# Mutating a nanobody against a RelE/ParE family toxin

The target is a type II toxin-antitoxin system RelE/ParE family toxin from an unclassified Zunongwangia.

Target sequence, possibly a single domain: MAFKILITTEAKVDIAEGVEWYEDKSAGLGEKFLQDLDLQLNYISRFPEHFQTRDTGFREIGLDKFPYVIVYVFKSNNVIILAVFNTYQDPTKKP

Starting nanobody, numbered sequentially along the chain: EVQLVESGGGVVQPGGSLRLSCVASRIKGGLRFMAWYRQTPGNQRDWLATILRSGSTEYADSVKGRFTVSRDNAKNTVYLQMNSLRPEDTALYYCRDAYKDYWGQGTLVTVSS

The two are predicted to dock like this:
Amino acid sequence: MAFKILITTEAKVDIAEGVEWYEDKSAGLGEKFLQDLDLQLNYISRFPEHFQTRDTGFREIGLDKFPYVIVYVFKSNNVIILAVFNTYQDPTKKP
Amino acid sequence: EVQLVESGGGVVQPGGSLRLSCVASRIKGGLRFMAWYRQTPGNQRDWLATILRSGSTEYADSVKGRFTVSRDNAKNTVYLQMNSLRPEDTALYYCRDAYKDYWGQGTLVTVSS
């Protein structure tokens, strides 16, 4: 029932940067970041179309404990992870 | 702070082409998640195309095959090539840094005879 997860080189770099950033803040926090990310990857591997395509053409799933999103597409029965980045945005910066 | 400046808008006849540019300044980490939108008076902003740092792209169905988004990392610039333009493509065109949620001021495209 789970679809294959494919992680692009850019997304791998994003993940590594997030891990390093949190580990620099507190030992072990990078591992907690990865655990949260793995939980979300497991979810979208089973339910890739649960989250609707955003107004960017891509799907997103947020981490539970960290202010990050996973940007992905579901194509040809693969879940392709394209980016992992911080979603902390100033709410006053609206068009 | 990031500043995005669109350019390349103008008046063009139906069937013509234009290339829009979006130049980013003060951007940290490069252009990760850039998108183009357009808006006509009284309407919501419509998404057109997105390009990621990797070069991956997505297009709205309304512009697939006519519009192409591309990037030049060395110049911190994203382009929108618009071909086979129609009067309904008349709009104010915006670029957006969807990673930081910054918007440009827009550039006007008018398609009329």
């Amino acid at each position: 029932m789970a679809f294959k997860i494919l992680i692009t080189t850019e997304a791998k770099v994003d993940i590594a940067e997030g891990v390093e950033w949190y580990e620099d803040k507190s030992a072990g926090l990078g591992e907690k970041f990865l655990q949260d990310l793995d939980l979300q990857l497991n979810y979208i591997s089973r339910f890739p179309e649960h989250f609707q395509t955003r107004d960017t053409g891509f799907r997103e799933i947020g981490l539970d404990k960290f202010p990050y999103v996973i940007v992905y597409v579901f194509k040809s029965n693969n879940v392709i992870i394209l980016a992992v980045f911080n979603t902390y945005q100033d709410p006053t910066k609206k068009p | 702070e990031v500043q995005l400046v669109e350019s390349g808008g103008g008046v063009v006849q139906p069937g013509g082409s234009l290339r829009l540019s979006c130049v980013a300044s003060r951007i940290k980490g490069g252009l990760r998640f850039m998108a183009w939108y357009r808006q006509t008076p009284g309407n919501q902003r419509d998404w057109l195309a997105t390009i990621l740092r990797s070069g991956s792209t997505e297009y709205a169905d309304s512009v697939k095959g006519r519009f192409t988004v591309s990037r030049d990392n060395a110049k911190n610039t994203v382009y929108l090539q618009m071909n086979s333009l129609r009067p309904e493509d008349t709009a104010l065109y915006y670029c957006r840094d969807a990673y930081k949620d910054y918007w440009g001021q827009g550039t006007l495209v008018t398609v009329s005879s």

All structures and outcomes here come from computational prediction, not from experiment.

## Round 1: T50E and Y102E

The nanobody's Thr50, in CDR2, hydrogen-bonds to the backbone of target Thr56 and rests against target Phe58. Tyr102, in CDR3, leans on target Lys93. Turning both into glutamate is a large predicted loss for binding.

No reliable complex emerges, so the starting sequence remains the working design. A charge at position 50 may be costly to bury beside a phenyl ring.

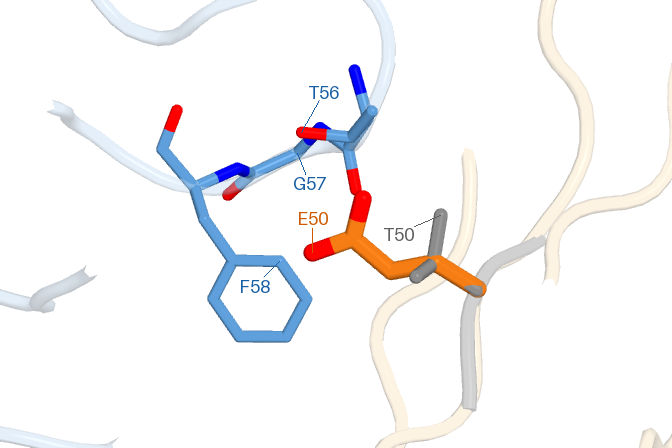
T50E overlaid on the earlier pose near target Thr56, Gly57 and Phe58, with the old side chain gray, the new one orange and target residues blue. These views use one predicted model apiece and draw its polar contacts as dashes; the text follows the consensus of the predictions, so the two can differ.

## Round 2: R96Y and Y99P

In CDR3, Arg96 forms a salt bridge with target Asp55, and Tyr99 lies against target Phe85. With R96Y and Y99P in place, predicted binding falls sharply.

The placement becomes uncertain, and the pair is dropped. Tyrosine cannot replace the charge, and proline may distort the loop.

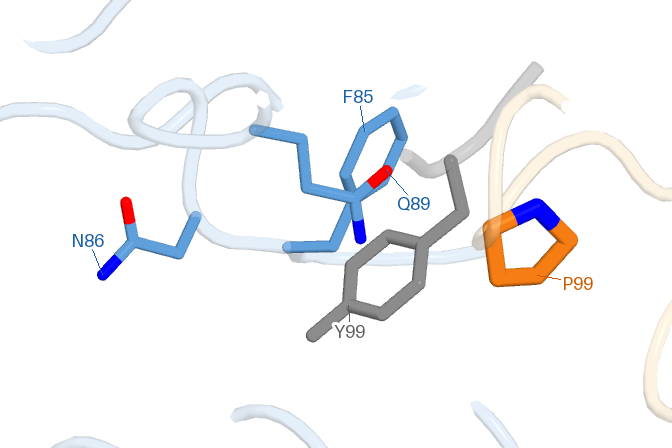
Y99P with target Phe85, Asn86 and Gln89.

## Round 3: R53Y and Y99I

Arg53, in CDR2, lies along target Glu10 and pairs with its charge, while Tyr99 meets target Phe85. The R53Y/Y99I form is predicted to perform on a par with the working design.

Tyr53 hydrogen-bonds to the target's Glu10 backbone and Asp14, and contacts its Glu10 and Phe85. Nanobody Ile99 and Leu52 also touch Phe85, and Lys100 bonds to the backbone of target Tyr88. These contacts may offset the lost salt bridge, but neither mutation is kept.

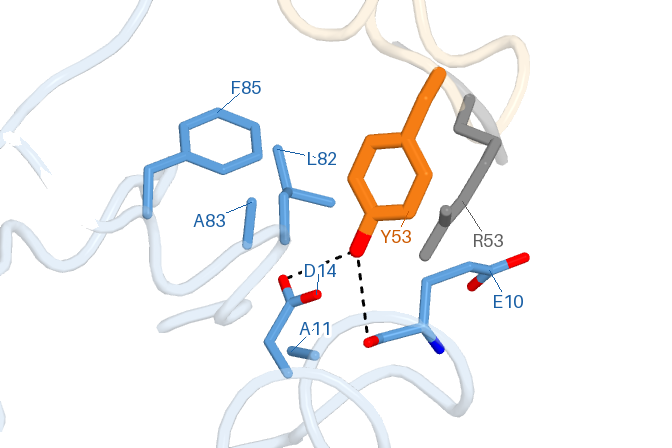
R53Y with target Glu10, Asp14 and Phe85.

## Round 4: R32H and Y99N

Arg32, in CDR1, makes a salt bridge with target Asp14, and Tyr99 sits on target Phe85. Together, R32H and Y99N are a computed loss for binding.

Both new residues touch Phe85, and the salt bridge is gone. Small, polar asparagine is probably a poor partner for that ring, though histidine may share the cost. The working design stands.

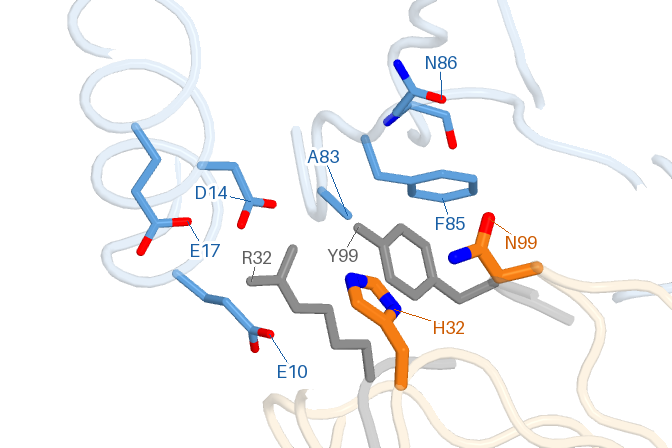
Y99N and R32H with target Asp14, Glu17 and Phe85.

## Round 5: R53F and R96E

These mutations replace the arginines paired with target Glu10 and Asp55, respectively. With both in place, modelled binding drops steeply.

No dependable pose is found, and the pair is discarded. Both positive partners are removed, and Glu96 would probably repel the target's Asp55.

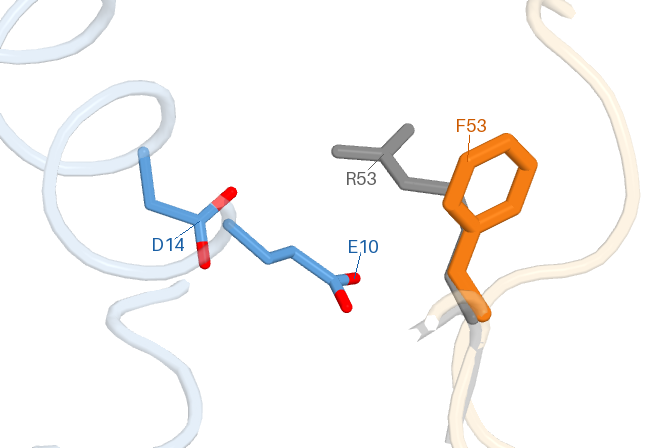
R53F overlaid on the earlier pose near target Glu10 and Asp14.

## Round 6: T50N and R53W

Within CDR2, Thr50 bonds to the target's Thr56 backbone and Arg53 pairs with its Glu10. The T50N/R53W form is expected to perform far worse than the working design.

The complex is poorly defined, and neither change stays. Asparagine can hydrogen-bond, but its different shape may not suit the space beside target Phe58. Bulky tryptophan could also be responsible.

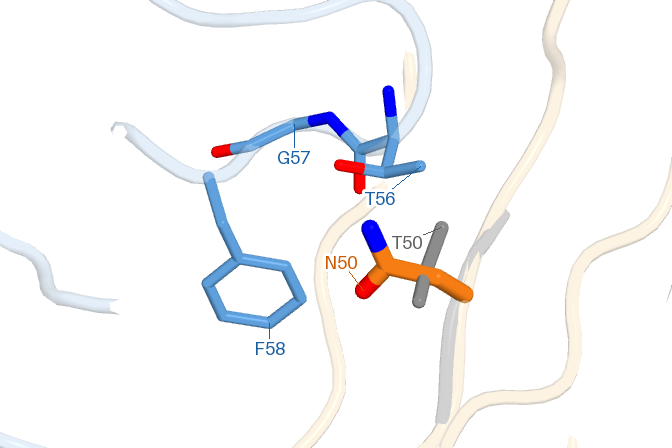
T50N overlaid on the earlier pose near target Thr56, Gly57 and Phe58.

## Round 7: T50I and D101P

Thr50 contacts target Thr56 and Phe58, whereas Asp101, in CDR3, only grazes target Lys93. T50I with D101P is a heavy predicted loss for binding.

The nanobody finds no convincing position, so the pair is set aside. Isoleucine keeps threonine's branching but lacks its hydroxyl, suggesting that the hydrogen bond matters. Proline may separately strain CDR3.

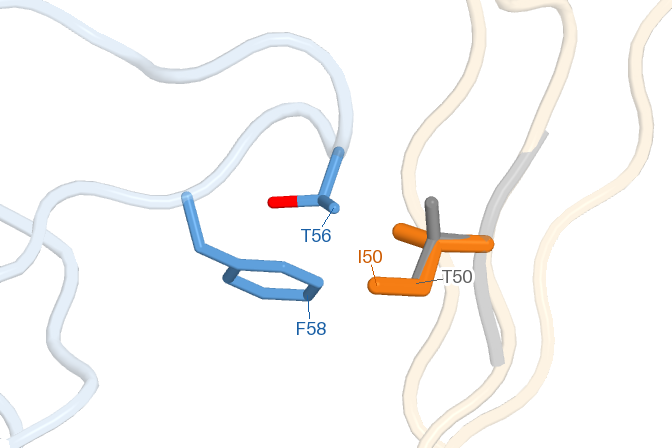
T50I overlaid on the earlier pose near target Thr56 and Phe58.

## Round 8: S56G and Y99K

The nanobody's Ser56, in CDR2, just brushes target Leu82, and Tyr99 rests on target Phe85. With S56G and Y99K in place, expected binding falls a long way.

The pose is unreliable, and the working design is unchanged. Lysine may put a charge where a nonpolar surface is preferred, while glycine may loosen CDR2.

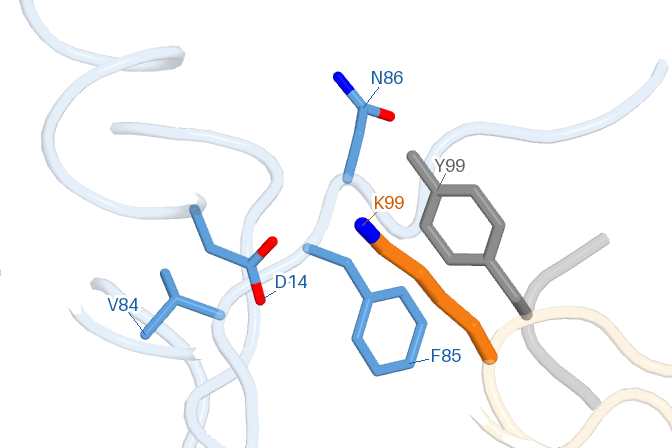
Y99K with target Asp14, Val84, Phe85 and Asn86.

## Round 9: S54R and R96Q

The nanobody's Ser54, in CDR2, lightly touches target Glu10, and Arg96 pairs with target Asp55. The S54R/R96Q form is computed to perform much worse than the working design.

No trustworthy complex results, and both mutations are dropped. Glutamine is polar but neutral, so the result again fits a need for positive charge at 96. Arginine at 54 may also crowd its loop.

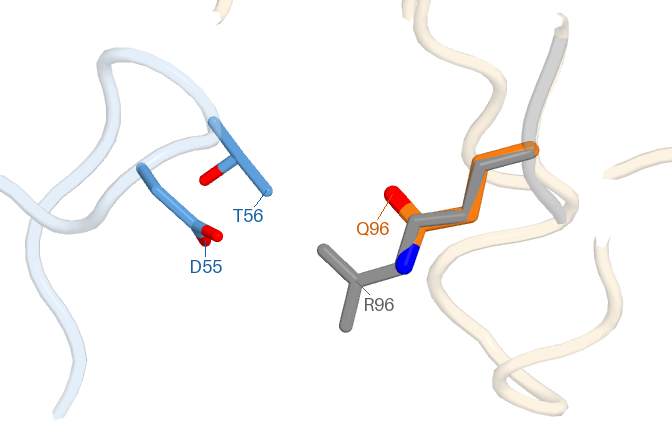
R96Q overlaid on the earlier pose near target Asp55 and Thr56.

## Round 10: R53K and D101Y

Arg53 holds the salt bridge to target Glu10, and Asp101 makes marginal contact with target Lys93. R53K with D101Y is a major predicted loss for binding.

The placement is doubtful, and the pair is not retained. Lysine preserves the charge and Asp101 contributes little direct contact, so the contacts offer no clear explanation.

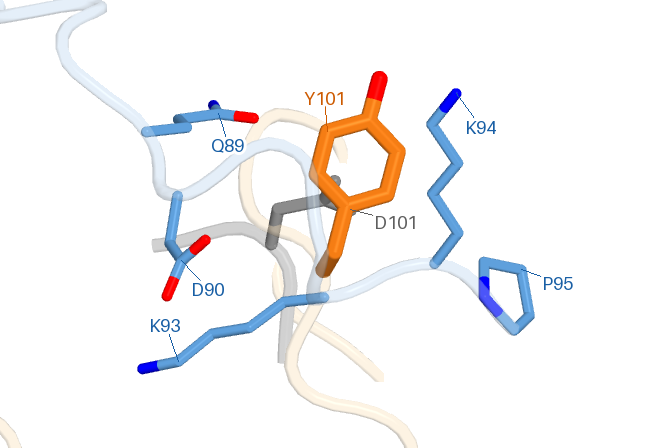
D101Y overlaid on the earlier pose near target Gln89, Asp90 and Lys93.

## Round 11: F33N and R53Y

Phe33, in CDR1, nestles among the target's Thr56, Phe58, Val71 and Phe85, while Arg53 pairs with its Glu10. With F33N and R53Y in place, predicted binding plunges.

No firm pose remains, and the variant is dropped. R53Y was tolerated alongside Y99I, so suspicion falls on Asn33, which is probably too small and polar for this largely hydrophobic patch.

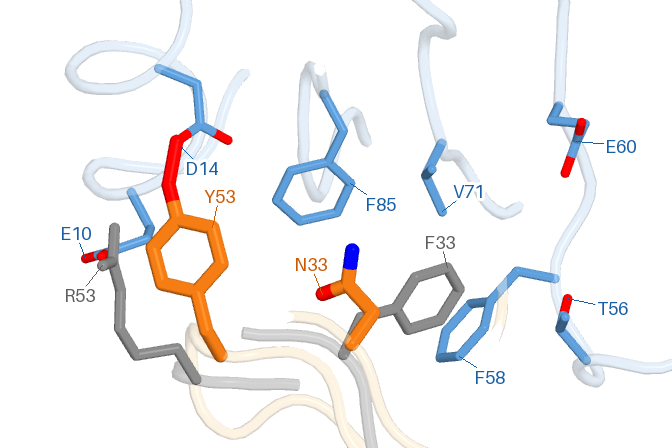
F33N and R53Y with target Glu10, Thr56, Phe58, Val71 and Phe85.

## Round 12: R32L and R53Y

Arg32 and Arg53 pair with Asp14 and Glu10, respectively, on a target helix. The R32L/R53Y form is predicted to perform far below the working design.

The complex cannot be placed with confidence, and the pair is discarded. Round 3 tolerated Tyr53 with Arg32 present, so this acidic helix may need at least one positive partner.

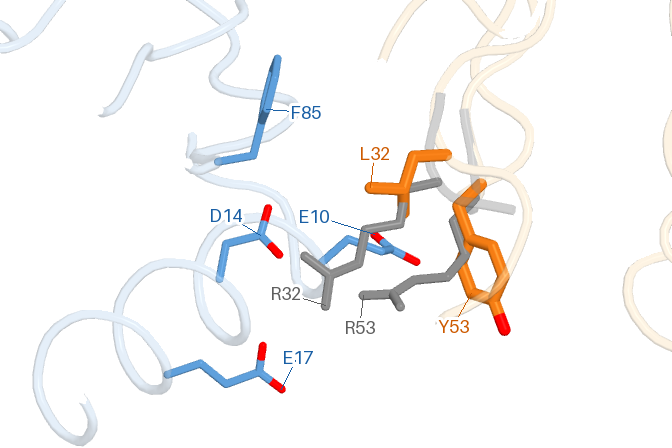
R53Y and R32L with target Glu10, Asp14, Glu17 and Phe85.

## Round 13: R32K and F33Y

In CDR1, Arg32 pairs with target Asp14, and Phe33 fills the patch around target Phe58, Val71 and Phe85. R32K with F33Y is a predicted gain for binding.

Lys32 gives up the salt bridge and lies against target Phe85. Tyr33 still contacts the target's Thr56, Phe58 and Phe85, and now hydrogen-bonds to its Thr56 and Glu60. Nanobody Ser56 settles onto target Leu82, although Arg96 comes near the like-charged target Arg54. The added hydroxyl plausibly helps by satisfying the patch's polar rim, but its effect is not isolated. This variant becomes the working design.

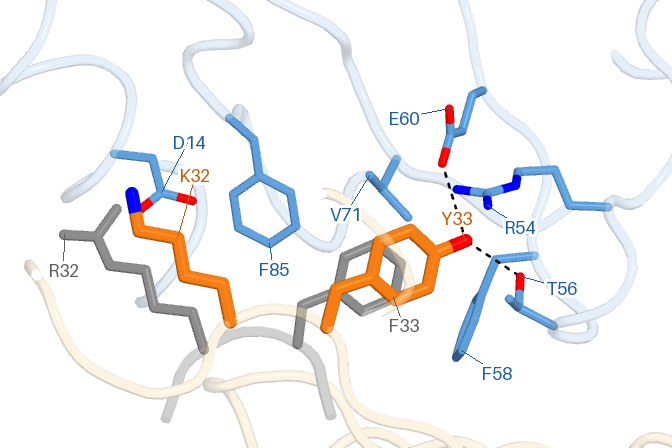
F33Y and R32K with target Asp14, Thr56, Glu60 and Phe85.

## Round 14: Y99L and K100R

In CDR3, Tyr99 rests on target Phe85 and Lys100 on target Gln89. With Y99L and K100R in place, computed binding rises markedly.

Leu99 keeps the Phe85 contact, while Arg100 only skims Gln89. The nanobody's Tyr33 now also presses against target Glu60 and Val71. A compact hydrophobic residue at 99 may let the nanobody seat more closely, consistent with the tolerance of isoleucine, but arginine's share is unknown. Both mutations join the working design.

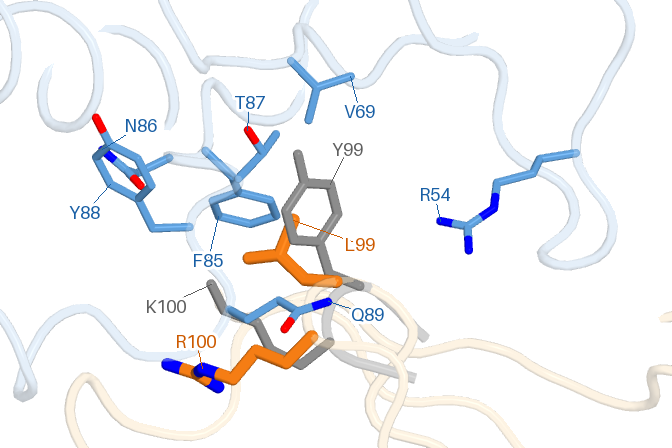
Y99L and K100R with target Phe85, Tyr88 and Gln89.

## Round 15: Y33H and R96Y

Tyr33 hydrogen-bonds to the target's Thr56 and Glu60 and contacts its Val71 and Phe85. Arg96 pairs with target Asp55, close to target Arg54. The Y33H/R96Y form is expected to perform far worse than the working design.

No credible pose survives, and neither mutation is kept. Histidine probably cannot match tyrosine's reach or nonpolar surface, and any relief from repulsion at 96 comes at the price of the salt bridge.

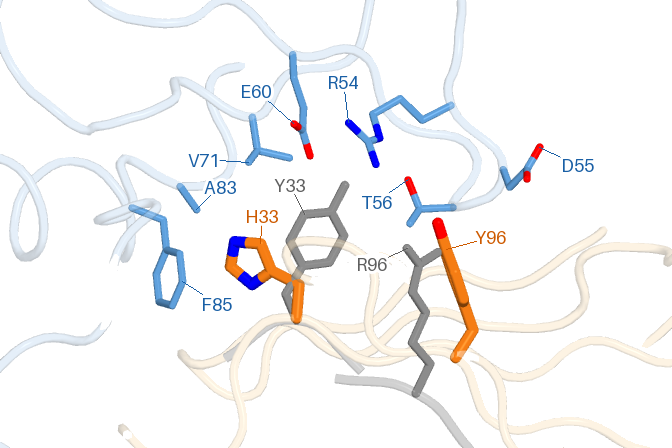
Y33H and R96Y with target Arg54, Asp55, Thr56, Glu60 and Phe85.

## Round 16: S54G and A98V

The nanobody's Ser54 now rests on target Glu10, and the backbone of Ala98, in CDR3, hydrogen-bonds to target Arg54. S54G with A98V is a modelled gain for binding.

Gly54 hardly touches Glu10, and Val98 trades the hydrogen bond for packing against target Thr56. Nanobody Leu52 reaches target Val71, and Arg100 meets target Tyr88. Valine may fill spare room while glycine lets CDR2 adjust. Both are carried forward.

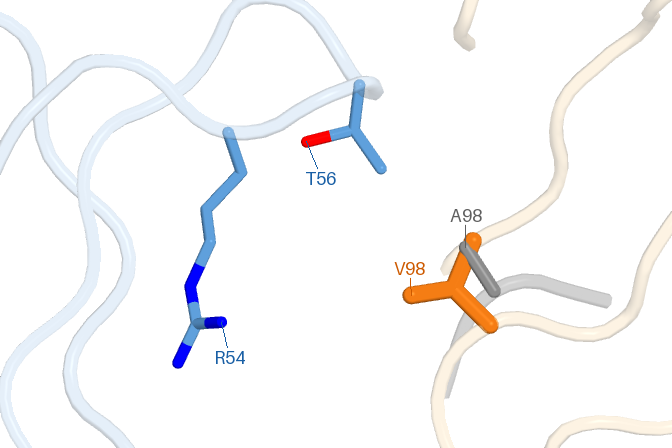
A98V with target Arg54 and Thr56.

## Round 17: S56L and V98T

The nanobody's Ser56 sits against target Leu82, and Val98 against target Thr56. With S56L and V98T in place, predicted binding falls.

Leu56 touches target Phe58 and Leu82, and Thr98 retains valine's contact, but nanobody Leu52 loses target Val71. Leucine may displace that neighbor, or threonine's hydroxyl may suit the site less well than a methyl group. The pair is dropped.

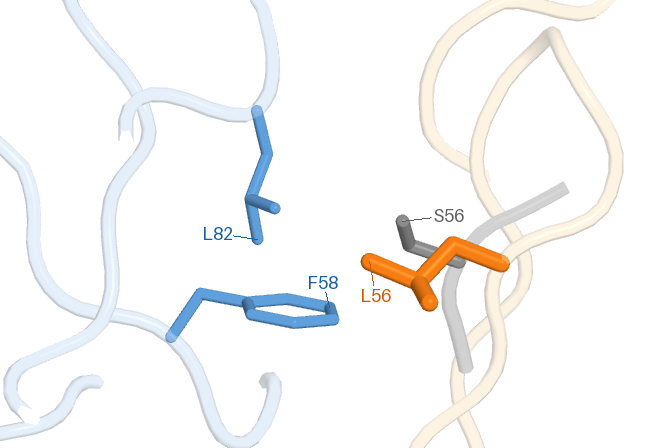
S56L with target Phe58 and Leu82.

## What the predictions favor

The best design is that of round 16, carrying R32K, F33Y, S54G, A98V, Y99L and K100R. Its interface is modelled with confidence, and it is predicted to bind far better than the start.

Final sequence: EVQLVESGGGVVQPGGSLRLSCVASRIKGGLKYMAWYRQTPGNQRDWLATILRGGSTEYADSVKGRFTVSRDNAKNTVYLQMNSLRPEDTALYYCRDVLRDYWGQGTLVTVSS

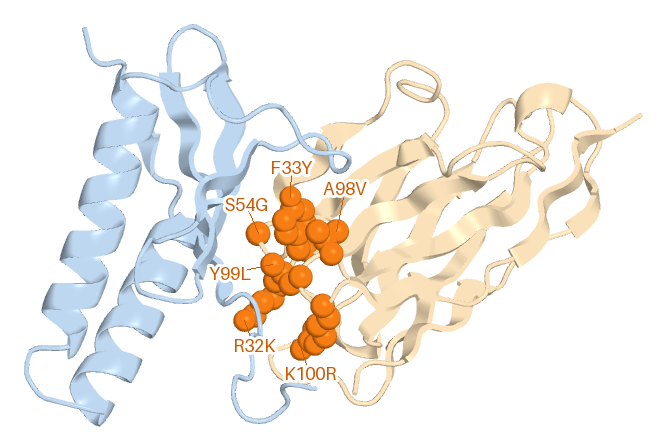
The final complex, with the target pale blue, the nanobody pale orange and the side chains that differ from the start as orange spheres.

Since every mutation was tested with a partner, single-position preferences are inferences. The predictions favor covering the target's Phe58, Val71, Leu82 and Phe85 with well-fitted hydrophobic side chains. On the nanobody, this means leucine at 52 and 99, and tyrosine at 33, whose hydroxyl can also reach target Thr56 and Glu60.

The target loop from Asp55 to Phe58 appears to need both hydrogen bonds and close packing. Nanobody Thr50 and framework Tyr37 bond to its backbone, Arg96 pairs with its Asp55, and Trp47, Glu58 and Val98 lie against it. At the acidic helix, positive charge seems useful but need not stay in one arrangement: nanobody Arg53 ends up paired with target Asp14, while Lys32 and Arg100 contact target Tyr88.

The predictions disfavor variants that replace Thr50 or Arg96, shrink the ring at 33, put asparagine, lysine or proline at 99, or remove the positive charge from both 32 and 53. They also caution against bulk at nanobody positions 54 and 56, where an added contact need not mean a better fit.